Designing a minibinder for a DUF4258 domain-containing protein

A tyrosine flanked by an arginine and a lysine stands out in a loop of our target, a DUF4258 domain-containing protein from Bacillales. The site also takes in a strand edge and other positively charged loops. Everything said here about binding is deduced from predicted structures, and neither structures nor outcomes have been measured.

The target sequence is: MTTDKVLVVLKKSHELNKLKQAVTGEKGAIIAGRHTKERYSTRGYFENDISSCLLTGEIVEIKEGYNSRYKKTCRNLTVEGVDEDGNYIICIFSEISKRKNIYNVVTLMPPCDRKRFGKLVA

The starting binder, of 81 residues, is: SKKKVKKRIKELAKDKDISEDNREYLEIMVGALADDDDDIEIFFNGRRYKGLEGFLLFGAENKDATDEDRRIFLRLLKEAQ

A model of the two together, with the target as the first chain:
């Protein structure tokens, strides 16, 4: 494994740990709106599914993008993992404040989308 | 009223006399609360902080909040109720 690959792994592990701290409340917080919660509420798994995804998963993409809600450029972190039922799930977080470790949940792809995404992501 | 409090939050987020730390959180509140989505929440330490009142309470309960920050958020919270 090259030095560059080792550094990438360490950086992704660090960023994943920051997300875990925000979800557990050790440091930071998670913001979520009605649209995101409505996709979960039909399944009853919101917080548990996010936690399971972070504990079982890995960051597959970090990409900057303009966030119109917060009117600034944010890093968007895509995490692939497994929900509480063992189904593949994708969570996307926008880093709203690096210093305060605050993230906004952009998208959570629940198991009902699995026919399109879960097989491809697995 | 909630409308007056949201307007006040927007003004405070631009106030040079407000600490940088406090301004950052106020700016986050402006963004998060810009829509009329009263179901928007902060999740922290197993607790849920819903809507304008929830965001103000979260700010006031922050362990790193100064006495000034706490007074501002609690005053706004009282006005929003």

The binder's second helix lies against target Tyr70, Ile96, Arg99 and Lys100, while its first strand pairs with the backbone of target Ile30 and Ala32. Each design is made from the running best and compared with it. Residues belong to the binder unless marked as the target's.

We begin with Asp21Tyr/Glu24Lys. Asp21 forms salt bridges with target Arg99 and Lys100, and Glu24 contacts both while hydrogen bonding to target Ser97. The design ranks far lower than the start, and no reliable complex emerges. Removing two acids and adding a positive charge beside a basic loop probably spoils the electrostatic match.

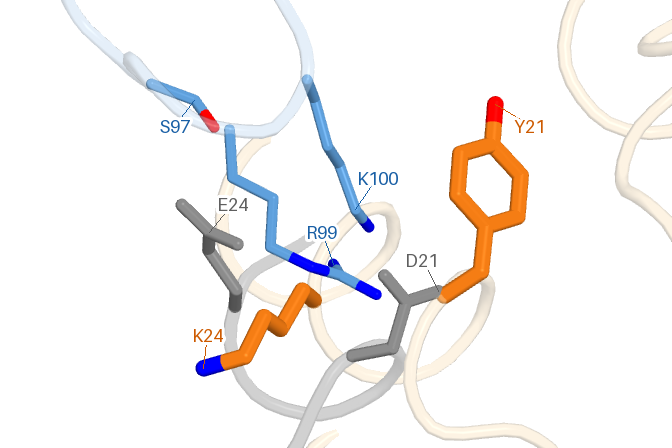
Asp21Tyr/Glu24Lys near target Ser97, Arg99 and Lys100, with old side chains gray, new ones orange and target residues blue. The close-ups each come from a single predicted structure, whose polar contacts are dashed; the description keeps to bonds found in a majority of the models.

In Gly31Tyr/Ala34Gln, the original glycine only grazes target Arg69 and Tyr70, and the alanine has no consistent partner. This design ranks higher and becomes the running best. Tyr31 rests against target Tyr70 and Lys71, Gln34 brushes target Arg69, and Tyr25 now reaches target Lys100 and Ile102. The new ring plausibly fills space that glycine leaves empty, though either substitution could contribute.

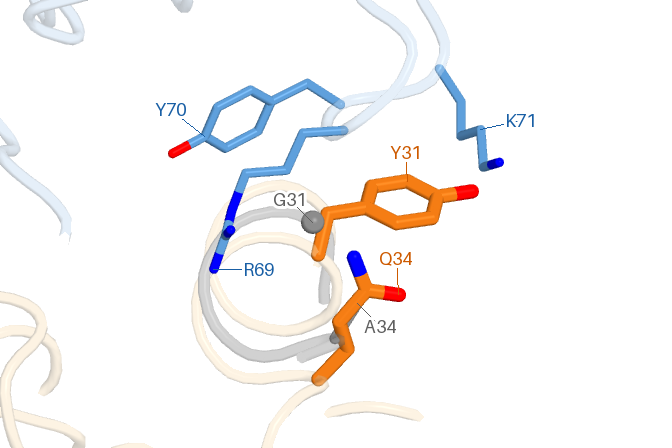
Gly31Tyr/Ala34Gln beside target Arg69, Tyr70 and Lys71.

Glu24Val/Ile28Phe/Gln34Leu alters, respectively, the hydrogen bond to target Ser97, packing against target Tyr70 and Ile96, and a light touch on target Arg69. It is predicted to weaken binding greatly. The binder cannot be placed reliably, perhaps because valine cannot supply that hydrogen bond or phenylalanine crowds the helix face.

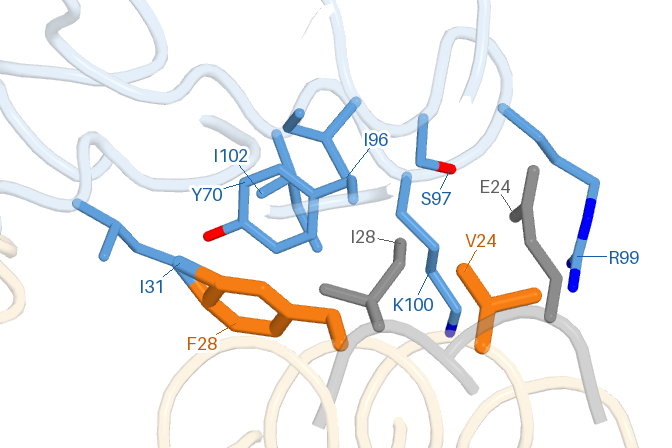
Glu24Val/Ile28Phe with target Tyr70, Ile96, Ser97 and Arg99.

Ile42Tyr/Phe55Leu replaces two residues lying against target Ile31, with Ile42 also meeting target Ala29. The result ranks far lower. Tyr42 still contacts target Ile31, Leu55 hardly reaches it, and Asp39 loses its salt bridge to target Arg34. A bulky tyrosine may sit poorly on the paired strand.

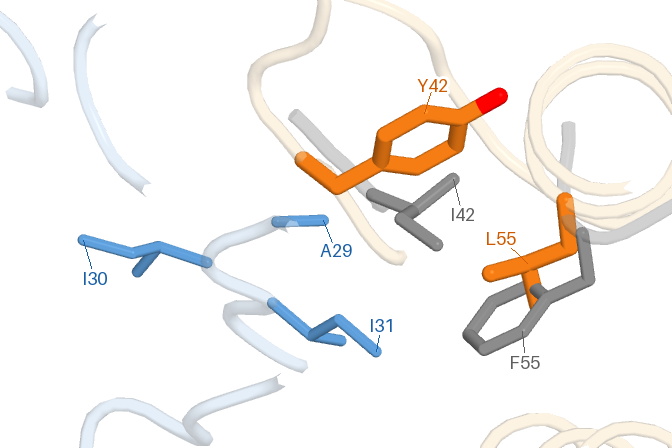
Ile42Tyr/Phe55Leu along target Ala29, Ile30 and Ile31.

Consider Asp39Glu/Phe44His/Phe58Ile. Asp39 engages target Arg34 and Lys37, both phenylalanines touch target Ala29, and Phe58 also meets target Gly28 and Ile102. The design outperforms the running best in silico, and all three substitutions are carried forward. His44 lies against target Glu26 and hydrogen bonds to the backbone of target Gly28. Glu39 retains only packing with target Arg34, and Ile58 has no lasting contact. A polar ring may suit the loop facing position 44, but its share of the gain is unknown.

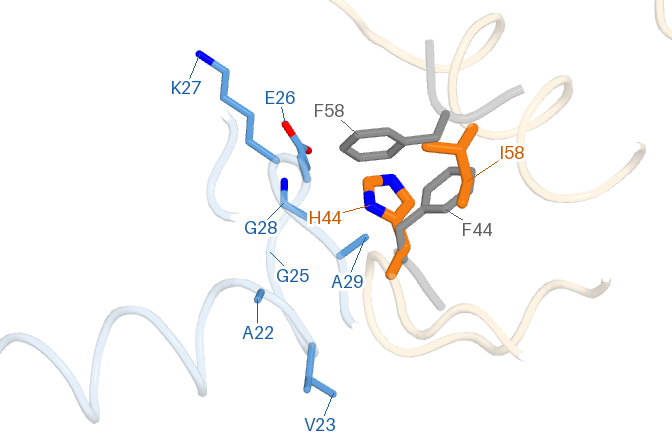
Phe44His/Phe58Ile near target Glu26, Gly28 and Ala29.

Next comes Tyr25Met/Ile28Thr/Ile40Thr/Ile42Val. Tyr25 covers target Lys100 and Ile102, Ile28 meets target Ile96, and the other two isoleucines skim the strand around target Ile31. Predicted binding weakens sharply. Met25 only grazes target Lys100, Thr28 moves to target Ile102, and Asp21 lets go of target Lys100. The smaller side chains probably bury less nonpolar surface.

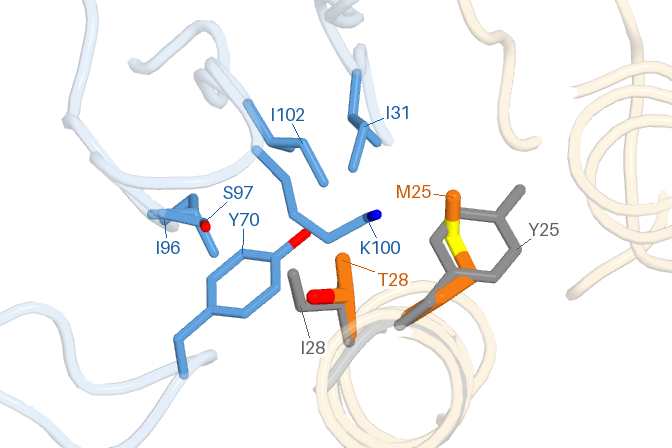
Tyr25Met/Ile28Thr facing target Ile96, Lys100 and Ile102.

Tyr31Trp/Asp36Glu/Phe43Gln/His44Ser changes the unengaged Asp36 and three rings: Tyr31 by target Tyr70, Phe43 among target Val23, Ile30, Glu47 and Ile50, and His44 by target Glu26. It ranks lower. Trp31 preserves the tyrosine's contacts, but Gln43 keeps only the backbone pairing, and Ser44 trades target Glu26 for Ala29. Lost hydrophobic packing at position 43 is a likely cost.

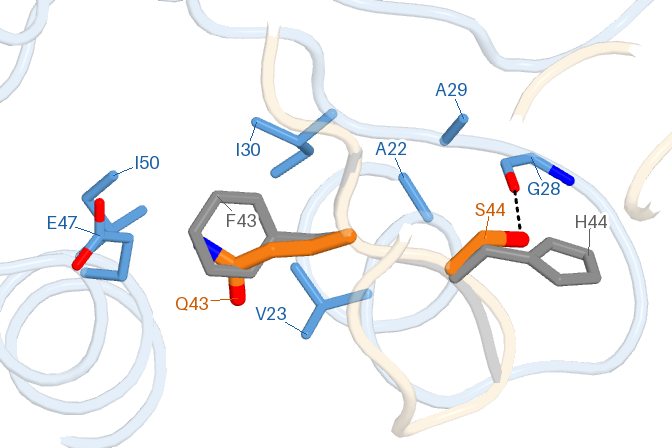
Phe43Gln/His44Ser with target Val23, Gly28, Ala29, Ile30 and Ile50.

Glu24Met/Tyr25Gln/Ile28Met/Phe55Asn reworks the helix face that meets target Ile96, Ser97, Arg99, Lys100 and Ile102, along with the ring on target Ile31. The design underperforms badly in silico. There is no trustworthy arrangement to inspect, but giving up an acid and two aromatic rings may remove too much support.

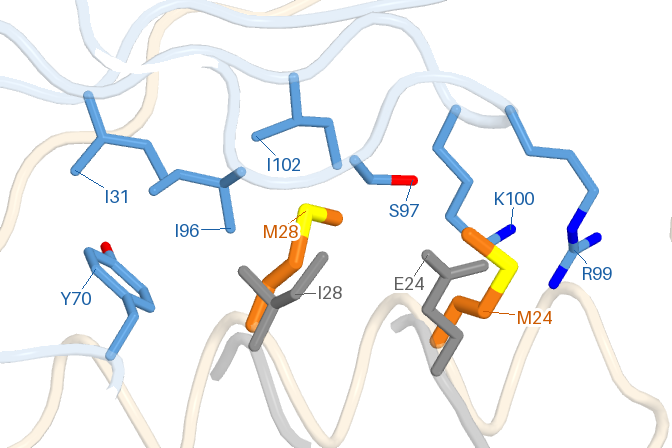
Glu24Met/Ile28Met laid onto the earlier design's pose, near target Ile96, Ser97 and Arg99.

Asp21Gln/Phe55Leu exchanges the acid bridging target Arg99 and Lys100 and the ring on target Ile31. The ranking is essentially unchanged, so the running best stays. Both new side chains make only faint contact, while Ile42 settles against target Ile31. Neither old residue appears essential, which points to Glu24Lys and Ile42Tyr as the likelier causes of the earlier losses.

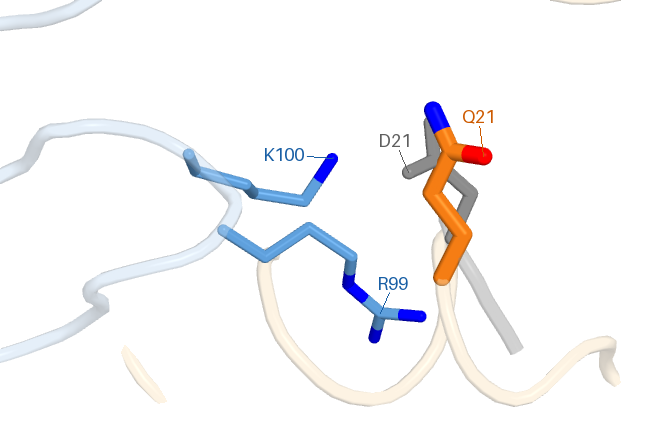
Asp21Gln beside target Arg99 and Lys100.

In Asp21Glu/Ile28Arg/Asp35Phe/Glu39Arg, Asp21 starts on target Arg99 and Lys100, Ile28 on target Ile96 and Glu39 on target Arg34, while Asp35 is free. This combination ranks far lower. The binder shifts, Arg28 reaches the backbone of target Tyr70 and Lys71, and Glu24 loses target Ser97. Arginine seems ill suited to the nonpolar site of position 28, and Arg39 may repel target Arg34.

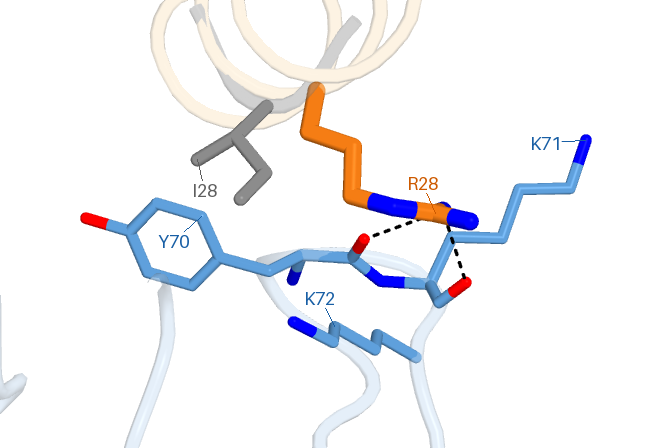
Ile28Arg near target Tyr70, Lys71 and Lys72, with the old binder laid onto the new pose.

Asp21Arg/Phe43Leu reverses the charge facing target Arg99 and Lys100 and shrinks the residue against target Val23, Ile30, Glu47 and Ile50. Predicted binding holds about level, and the pair is not adopted. Arg21 keeps a backbone hydrogen bond with target Lys100 despite their like charges. Leu43 retains the strand pairing and touches target Ile50, suggesting that a smaller hydrophobic residue suffices.

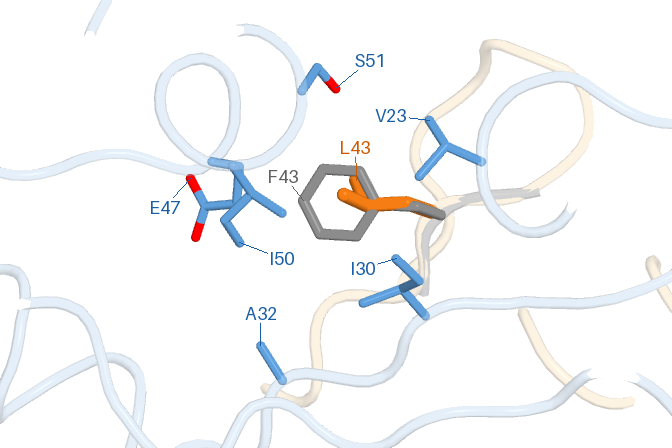
Phe43Leu among target Val23, Ile30, Glu47 and Ile50.

Tyr31Glu/Glu39Leu/Ile40Ser/Phe55Leu affects, in order, contacts with target Arg69 through Lys71, target Arg34, the region around target Gly33, and target Ile31. It underperforms in silico. Glu31 no longer packs against target Lys71, and Ala32 moves from target Tyr70 to Ile31. Losing the ring may loosen this end of the helix, although Ser40 could also matter.

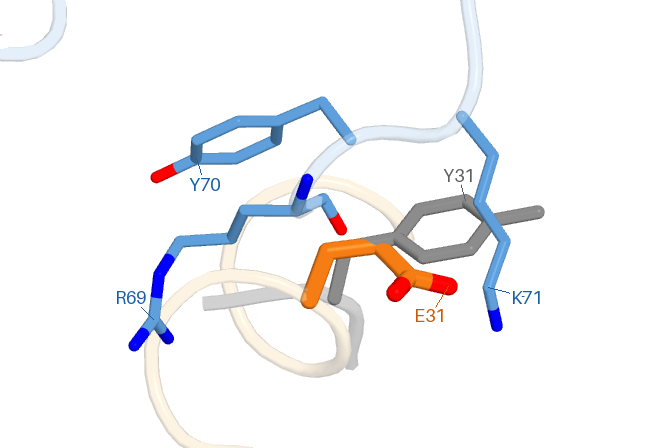
Tyr31Glu beside target Arg69, Tyr70 and Lys71.

Now take Glu24Ala/Tyr25Gln/Gln34Ser/Asp36Thr. The first two positions contact the stretch from target Ser97 to Ile102, Gln34 hydrogen bonds to the backbone of target Arg69, and Asp36 has no partner. The design ranks much lower. Ala24 and Gln25 both disengage, and Asp21 loses its salt bridges. A new bridge from Glu27 to target Lys100 apparently cannot compensate.

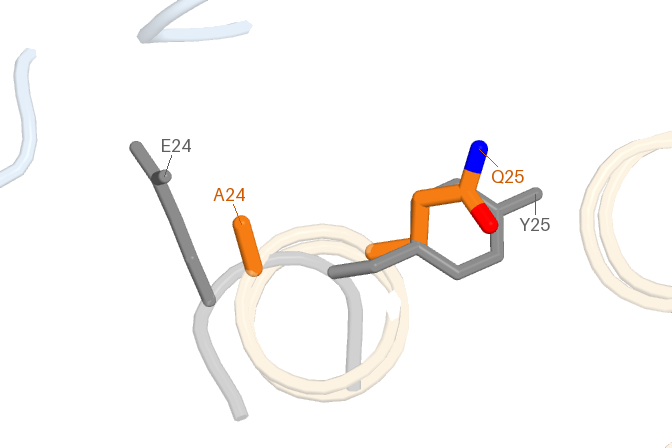
Glu24Ala/Tyr25Gln, with the old binder laid onto the new pose.

Glu20Tyr/Asp35Glu/Asp36Glu/Glu39Asp involves a glancing contact with target Arg99, two free aspartates, and packing against target Arg34. It ranks about the same, leaving the running best in place. Tyr20 leans on target Arg99, while Asp39 only skims target Arg34. These positions seem peripheral, or their small effects cancel.

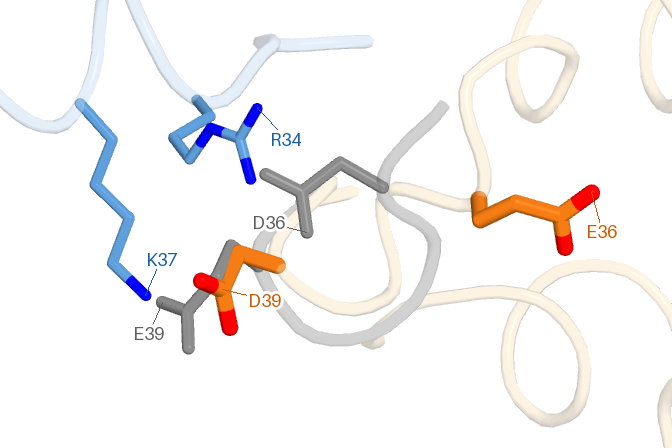
Asp36Glu/Glu39Asp near target Arg34 and Lys37.

Gln34Arg/Ile42Val replaces the glutamine bonded to target Arg69 and an isoleucine lightly touching target Ala29 through Ile31. The pair is predicted to weaken binding substantially. Arg34 of the binder sits close to target Arg69 and Lys71, making repulsion a plausible cause. Val42 keeps the same light contacts, though an effect on the strand cannot be excluded.

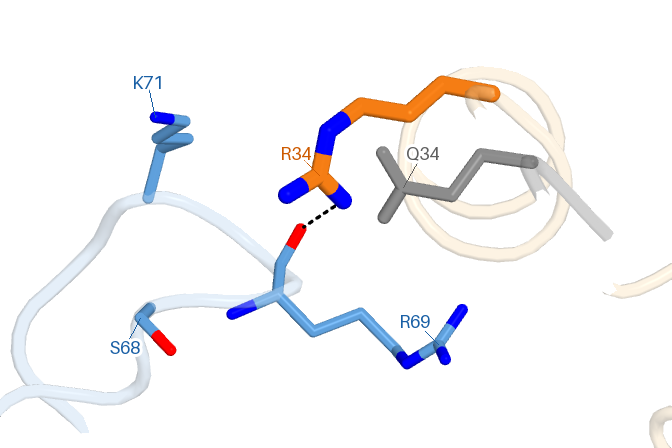
Gln34Arg beside target Ser68, Arg69 and Lys71.

With Tyr25Val/Asp35Gln/Glu41Leu/Arg48Lys, we change the ring on target Lys100 and Ile102, a free aspartate, and the salt bridge partners of target Lys37 and Glu47. The design ranks far lower. Lys48 preserves its bridge, but Leu41 loses target Lys37, Val25 scarcely reaches target Lys100, and Asp21 releases that lysine. A poorer hold on both target lysines may explain the drop.

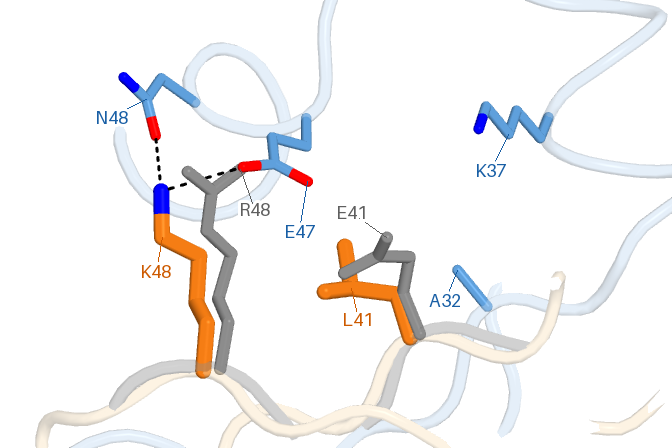
Glu41Leu/Arg48Lys with target Ala32, Lys37, Glu47 and Asn48.

In Asn22Ala/Glu41Thr/Phe43Leu/Phe55Met, Asn22 has no partner, Glu41 bridges to target Lys37 but lies near the like-charged target Glu47, Phe43 covers the patch around target Ile50, and Phe55 meets target Ile31. The design ranks higher and becomes the running best. Thr41 hydrogen bonds to target Lys37, Leu43 contacts target Val23 and Ile50, and both keep the strand pairing. Met55 grazes target Ile31, and Ala22 stays free. Threonine may satisfy the lysine without repelling the glutamate, though no design isolates this effect.

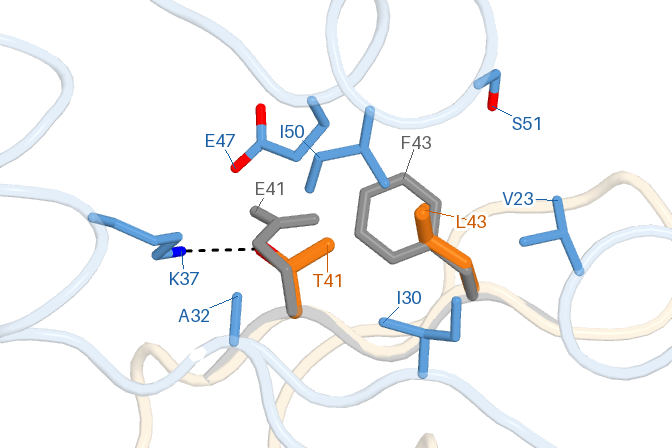
Glu41Thr/Phe43Leu with target Val23, Lys37, Glu47 and Ile50.

This is the best design overall, ranking far higher than the start with a confidently predicted interface. It carries Asn22Ala/Gly31Tyr/Ala34Gln/Asp39Glu/Glu41Thr/Phe43Leu/Phe44His/Phe55Met/Phe58Ile.

Its sequence is: SKKKVKKRIKELAKDKDISEDAREYLEIMVYALQDDDDEITILHNGRRYKGLEGMLLIGAENKDATDEDRRIFLRLLKEAQ

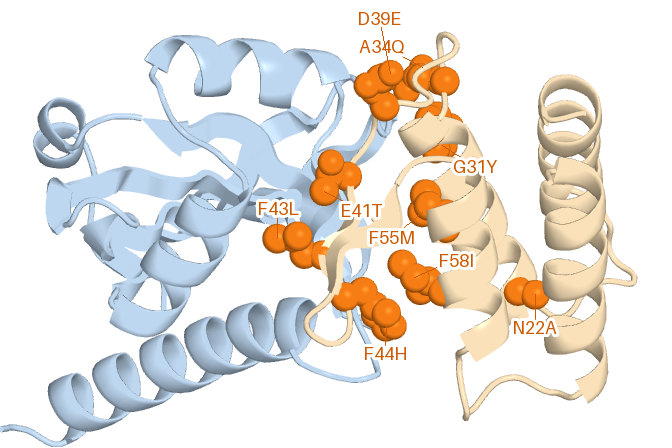
The final complex, with the target pale blue, the binder pale orange and side chains that differ from the start as orange spheres.

For this target, the predictions favor a helix and a paired strand working together. On the helix, they favor Glu24 against target Ser97 and Arg99, Tyr25 against target Lys100 and Ile102, and Ile28 against target Ile96. Every design altering any of these ranks far lower, although none is changed alone. At the target's Tyr70 loop, they favor an aromatic residue at binder position 31 and a neutral hydrogen bonding residue at 34.

Along the strand, the favored pattern is backbone pairing with target Ile30 and Ala32, supported by a small polar residue at binder position 41, isoleucine at 42, a hydrophobic residue at 43 and histidine at 44. Positions 21 and 55 are more forgiving. The predictions argue against positive charge at 24, 28 or 34, loss of the rings at 25 or 31, a bulky ring at 42, and a polar side chain at 43.